# Editing a nanobody against a RusA family endonuclease

The target is a RusA family crossover junction endodeoxyribonuclease: MIEFTIPLRPVTKKNHQQIRVNGKTGKRYIAQSEAYREYEQQCELLIPAEYKQRIDRPVNVKAVYYMPQARRVDLTNLNSALHDVLVKAEVLKDDSSLSPRIVVGTDGSRVEVDRDNPRTEVEITEAGE

The starting nanobody, numbered sequentially along its chain: EVQLAESGGGLVEPGGSLRLSCAASGRSISGSLVGWGRQAPGKQRELVATIDSSGYEKYVDSVKGRFTISRDNAKNTVYLQMNSLKPEDTAVYYCNAEVKYRGGPWALSWGQGTQVTVSS

Every structure and binding outcome here is a computational prediction, and none comes from an assay.

## 1. Binder positions 59, 99 and 101

Does putting phenylalanine in place of Tyr59, tyrosine in place of Val99 and glutamate in place of Tyr101 improve binding, or is it a liability? Tyr59, in CDR2, grazes the target's Leu45, while the two CDR3 residues make no lasting contact.

It's a predicted liability. The variant has no reliable docked position, and the sparse original contacts don't reveal why. The starting design remains the current lead.

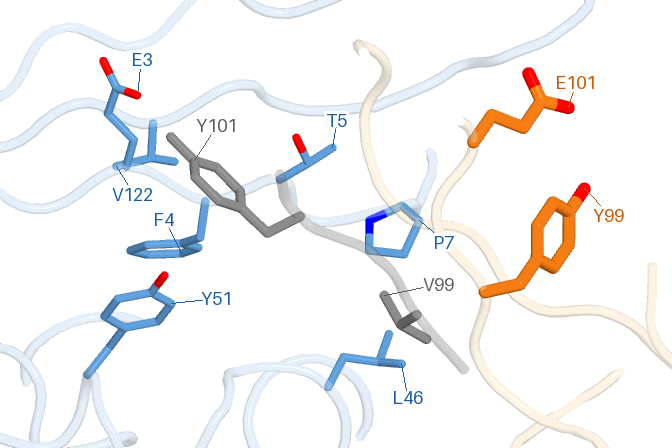
Tyrosine in place of Val99 and glutamate in place of Tyr101, overlaid on the earlier pose near target Thr5, Pro7 and Leu46, with old side chains gray, new ones orange and target residues blue. Dashes in these pictures mark polar contacts in a single prediction; the discussion ignores those that don't recur across predictions.

## 2. Binder positions 28, 101 and 107

Do threonine in place of Ser28, arginine in place of Tyr101 and threonine in place of Ala107 make a better binder? None of the original residues, one in CDR1 and two in CDR3, consistently touches the target.

No, predicted binding is about the same. The replacements make no lasting contact either, which probably explains why even a new charge is tolerated. The current lead stays.

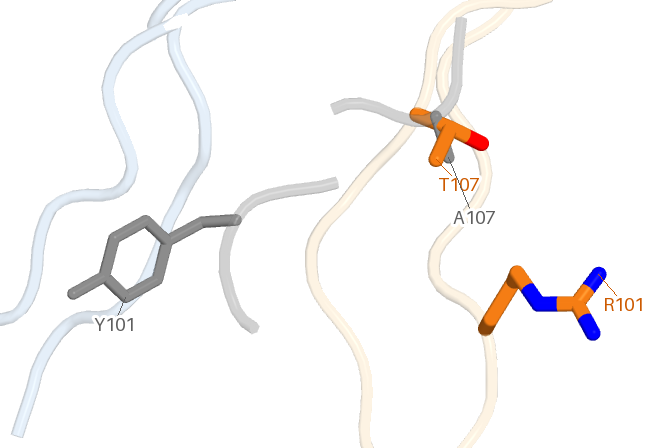
Arginine in place of Tyr101 and threonine in place of Ala107, with the old binder overlaid on the new pose and no target residue close enough to draw.

## 3. Binder position 29

Say you're deciding whether to order the variant with phenylalanine in place of Ile29, a CDR1 residue with no stable target contact. Should it bind better or worse than the current lead?

Worse; predicted binding drops, and the edit is discarded. No convincing complex emerges. Contacts don't explain this, though a bulky ring might disturb how the loop folds.

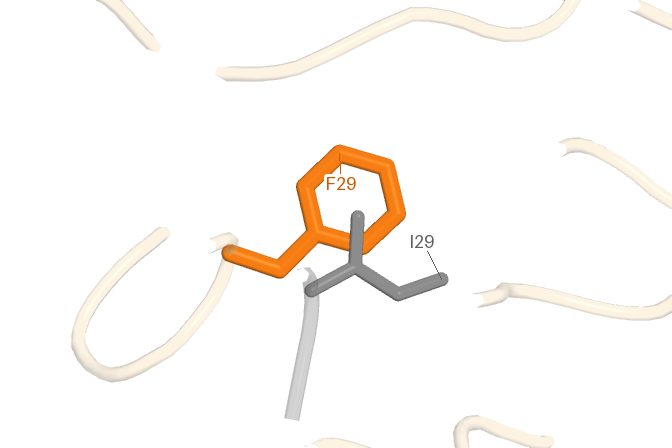
Phenylalanine in place of Ile29, with no target residue close enough to draw.

## 4. Binder positions 33, 59 and 101

What happens with aspartate in place of Leu33, tryptophan in place of Tyr59 and phenylalanine in place of Tyr101? Leu33, in CDR1, and Tyr59 both brush the target's Leu45, and Tyr101 has no regular partner.

Predicted binding is impaired, and the variant's placement is uncertain. A charge beside a greasy leucine could be costly, but so could the larger ring at 59. None of the edits is kept.

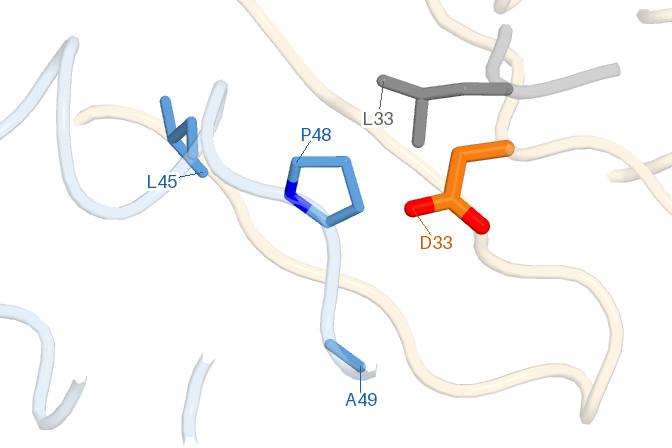
Aspartate in place of Leu33, with target Leu45, Pro48 and Ala49.

## 5. Binder positions 50, 101 and 105

Would glutamate in place of Thr50, phenylalanine in place of Tyr101 and arginine in place of Pro105 give a stronger or a weaker candidate? Thr50, in CDR2, rests against the target's Leu45. In CDR3, Pro105 skims the target's Asn117 and Tyr101 has no firm contact.

Weaker, the prediction suggests, so the current lead stands. The variant finds no dependable fit. Glutamate may suit the leucine surface poorly, or losing proline may loosen CDR3.

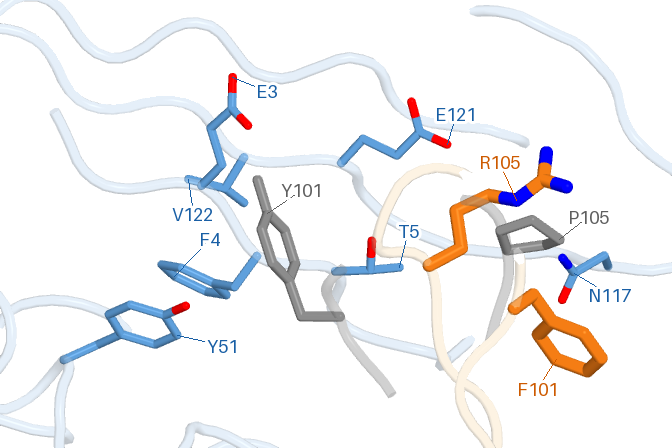
Arginine in place of Pro105 and phenylalanine in place of Tyr101, overlaid on the earlier pose near target Thr5, Asn117 and Glu121.

## 6. Binder positions 52, 101 and 106

Is it a help or a liability to put methionine in place of Asp52, histidine in place of Tyr101 and methionine in place of Trp106? Asp52, in CDR2, just reaches the target's Ala49. In CDR3, Trp106 lies against the target's Pro7 and Tyr101 has no consistent contact.

It's a predicted liability, and all three edits are dropped. With no trustworthy complex to inspect and two loops changed together, the cause stays open.

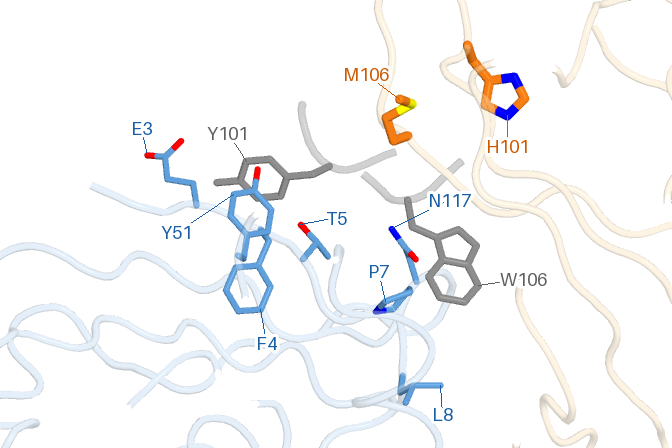
Methionine in place of Trp106 and histidine in place of Tyr101, overlaid on the earlier pose near target Thr5, Pro7 and Asn117.

## 7. Binder position 106

Does valine in place of Trp106, the CDR3 residue leaning on the target's Pro7, make a better binder?

Yes, a far better one by prediction, and it becomes the current lead. Val106 sits against the target's Thr5, and its backbone hydrogen bonds to the target's Asn117. The binder's Glu98 now meets Pro7. The smaller side chain may let this version of CDR3 settle into a new position, so the gain could owe more to loop placement than to valine itself.

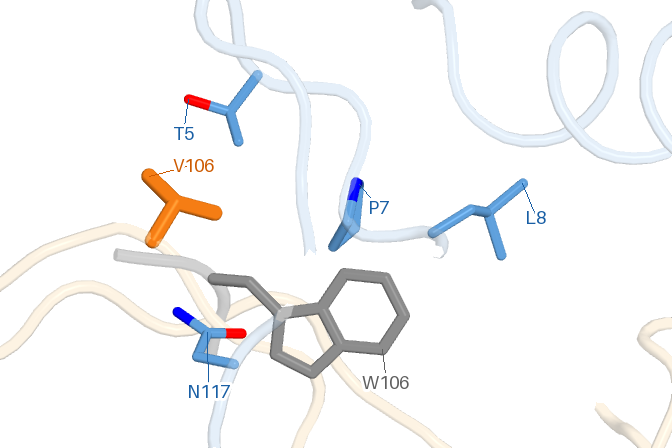
Valine in place of Trp106, with target Thr5, Pro7, Leu8 and Asn117.

## 8. Binder positions 56, 107 and 108

Consider ordering a variant with serine in place of Tyr56, proline in place of Ala107 and alanine in place of Leu108. In the current lead, these residues respectively cover the target's Ala49, graze its Asn117 and press on its Pro7. Should binding be better or worse?

Far worse; predicted binding drops sharply, and the variant is set aside. It has no well-defined docking position. Shrinking two contact residues probably removes useful nonpolar surface, and proline may also strain the loop.

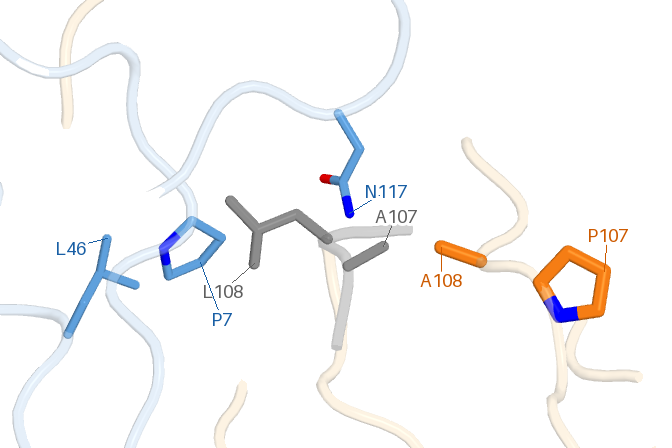
Alanine in place of Leu108 and proline in place of Ala107, overlaid on the earlier pose near target Pro7, Leu46 and Asn117.

## 9. Binder positions 52, 56 and 105

How does binding respond to serine in place of Asp52, leucine in place of Tyr56 and leucine in place of Pro105? Asp52 now nestles against the target's Pro48 and hydrogen bonds to the backbone of its Ala49. Tyr56 also touches Ala49, while Pro105 meets the target's Arg119.

Predicted binding is severely impaired, so the current lead is unchanged. No credible arrangement appears. Serine may be too short for the hydrogen bond, although either leucine could also spoil the fit.

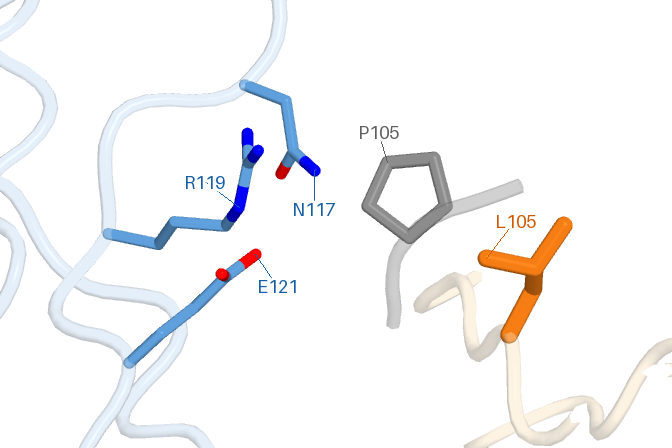
Leucine in place of Pro105, overlaid on the earlier pose near target Asn117, Arg119 and Glu121.

## 10. Binder positions 32, 98 and 107

Is the candidate stronger or weaker with leucine in place of Ser32, methionine in place of Glu98 and asparagine in place of Ala107? Ser32, in CDR1, has no lasting contact. Glu98 abuts the target's Pro7, and Ala107 brushes its Asn117.

Stronger, the prediction suggests, and all three edits enter the current lead. Met98 keeps the Pro7 contact, Asn107 hydrogen bonds to Asn117, and Leu32 finds no regular partner. The binder's Leu47, Tyr56 and Pro105 also gain contacts with the target's Leu45, Lys52 and Asn117, respectively.

Methionine plausibly suits a nonpolar proline ring better than a charged carboxylate does, and asparagine offers an amide that alanine lacks. No single edit can take the credit.

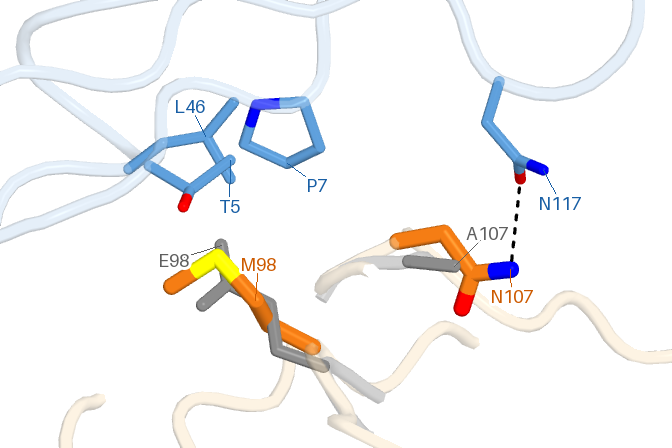
Methionine in place of Glu98 and asparagine in place of Ala107, with target Thr5, Pro7, Leu46 and Asn117.

## 11. Binder position 104

Does glutamine in place of Gly104, a CDR3 residue with no persistent target contact, improve binding or hinder it?

It's a large predicted liability and is not kept. The binder can no longer be placed with confidence. Contacts offer no explanation, but glycine allows backbone angles that other residues resist, and the turn before Pro105 may need them.

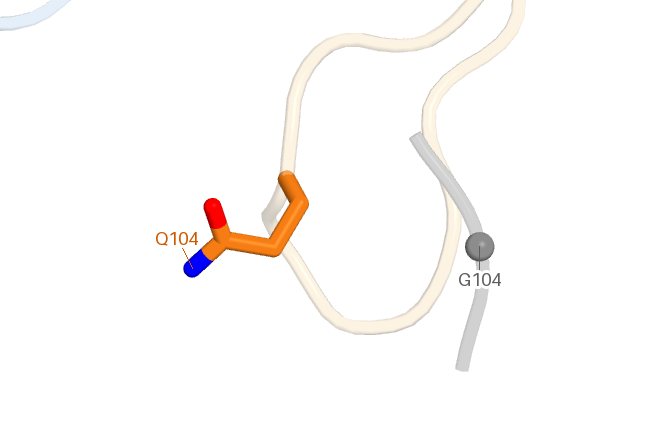
Glutamine in place of Gly104, overlaid on the earlier pose, with no target residue close enough to draw.

## 12. Binder positions 33, 50 and 107

Do serine in place of Leu33, leucine in place of Thr50 and lysine in place of Asn107 make a better binder? Leu33 lies against the target's Leu46 and Pro48. Thr50 touches the target's Leu45 and hydrogen bonds to its backbone, while Asn107 bonds to the target's Asn117.

No, a far worse one by prediction, so the current lead holds. Ser33 loses touch with the target, Leu50 only skims Leu45 and Leu46, and Lys107 meets Asn117 without a hydrogen bond.

The binder's Asp52 also loses its hold on the target's Pro48 and Ala49, and the binder's Leu47 leaves Leu45. New hydrogen bonds from the binder's Lys58 to the target backbone at Leu45 and Ile47 apparently cannot make up for so many losses.

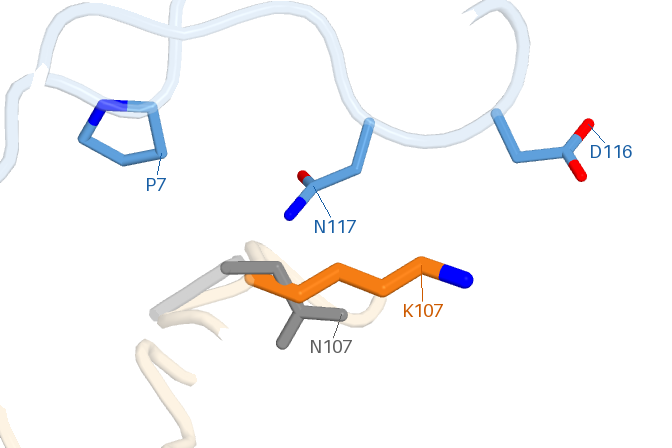
Lysine in place of Asn107, with target Pro7, Asp116 and Asn117.

## 13. Binder positions 52, 56 and 108

Suppose you could order glutamate in place of Asp52, phenylalanine in place of Tyr56 and valine in place of Leu108. Asp52 engages the target's Pro48 and Ala49, Tyr56 its Ala49 and Lys52, and Leu108 its Pro7 and Leu46. Should this variant bind better or worse?

Far worse; predicted binding falls steeply, and the edits are dropped. Glu52 preserves the hydrogen bond to Ala49's backbone, but Phe56 loses Lys52 and Val108 loses both partners. The binder's Leu33 and Leu47 shed contacts too, though its Lys58 gains a bond to the backbone of target Ile47. The edits look conservative, yet a missing hydroxyl or carbon may matter where reach is critical.

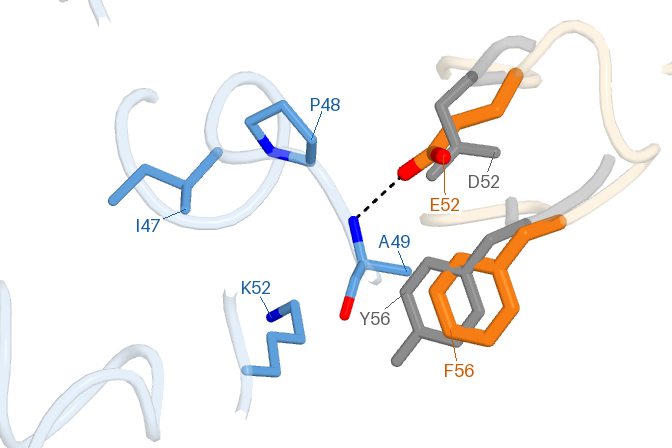
Glutamate in place of Asp52 and phenylalanine in place of Tyr56, with target Ile47, Pro48, Ala49 and Lys52.

## 14. Binder positions 57, 59 and 106

What follows from threonine in place of Glu57, leucine in place of Tyr59 and tryptophan in place of Val106? Glu57, in CDR2, has no stable contact, Tyr59 grazes the target's Leu45, and Val106 rests on its Thr5.

Predicted binding improves, and this variant becomes the current lead. Thr57 still has no partner, Leu59 still grazes Leu45, and Trp106 takes over Thr5. The binder's Lys58 no longer sits near the target's Lys52, which may ease repulsion between positive charges, though the binder's Leu33 lets go of target Pro48.

Tryptophan is back at 106, but against Thr5 instead of Pro7. Its value probably depends on the surrounding loop, and its share of this gain is unknown.

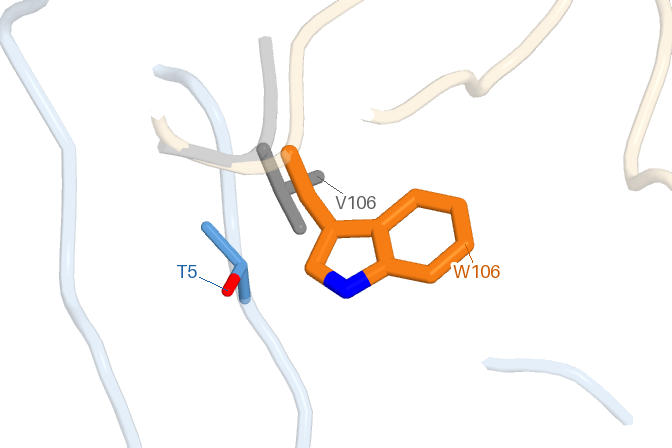
Tryptophan in place of Val106, with target Thr5.

## 15. Binder position 108

Would glutamate in place of Leu108, which spans the target's Pro7 and Leu46, give a stronger or a weaker candidate?

Much weaker, the prediction suggests, and the current lead stays. The variant has no reliable binding position. Burying a charge between two nonpolar residues is likely costly. Together with the alanine and valine variants, this points to a need for both length and hydrophobicity here.

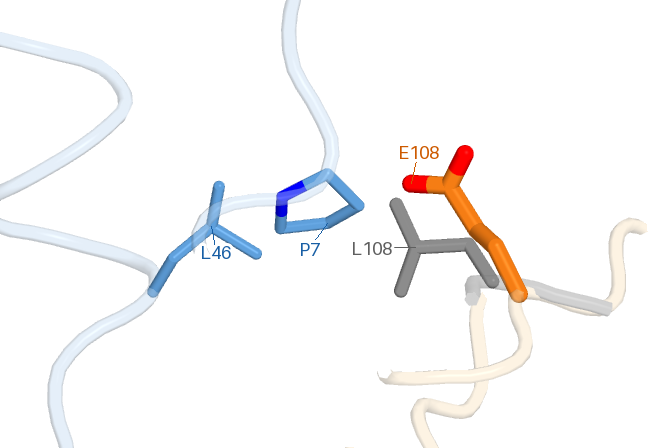
Glutamate in place of Leu108, overlaid with target Pro7 and Leu46.

## What this target wants from a binder

The best design overall is variant 14: EVQLAESGGGLVEPGGSLRLSCAASGRSISGLLVGWGRQAPGKQRELVATIDSSGYTKLVDSVKGRFTISRDNAKNTVYLQMNSLKPEDTAVYYCNAMVKYRGGPWNLSWGQGTQVTVSS

It has a confidently modelled interface and is predicted to bind far better than the start. It carries Leu32, Thr57, Leu59, Met98 and Asn107, with Trp106 restored.

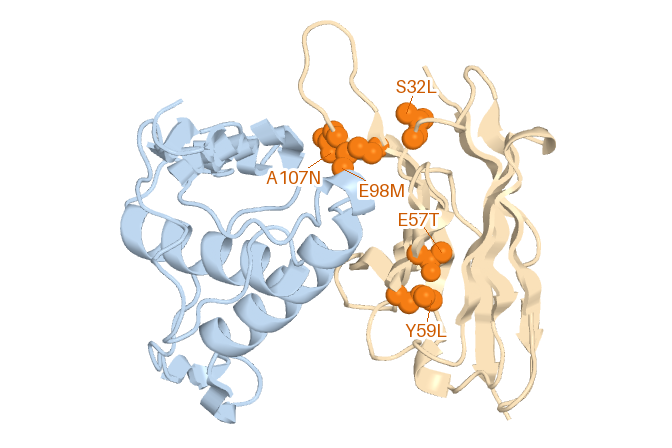
The final complex, with the target pale blue, the binder pale orange and side chains that differ from the start as orange spheres.

The predictions favor nonpolar cover for the target's Leu45, Leu46 and Pro7. The binder's framework residues Leu47 and Val60 meet Leu45, its Leu33 meets Leu46, and its Met98 meets Pro7. The binder's Leu108 bridges Pro7 and Leu46, and beside it Trp106 lies on target Thr5, where valine also fits.

Around this patch, they favor polar groups with the right reach. The binder's Thr50 and Asp52 hydrogen bond to the target backbone at Leu45 and Ala49, its Tyr56 extends to target Lys52, and its Lys58 forms a salt bridge with target Glu44. The backbones of binder Leu47 and Asp61 bond to target Gln42 and Gln41. In CDR3, Asn107 supplies an amide for target Asn117, while Pro105 fits against Asn117 and Arg119.

The clearest things to avoid, each tested alone, are glutamate at binder position 108, glutamine at 104 and phenylalanine at 29. The last two suggest that residues away from the target can still matter. Evidence from combined edits also argues, less firmly, against shortening Leu108 or replacing Leu33, Thr50, Asp52, Tyr56 or Pro105.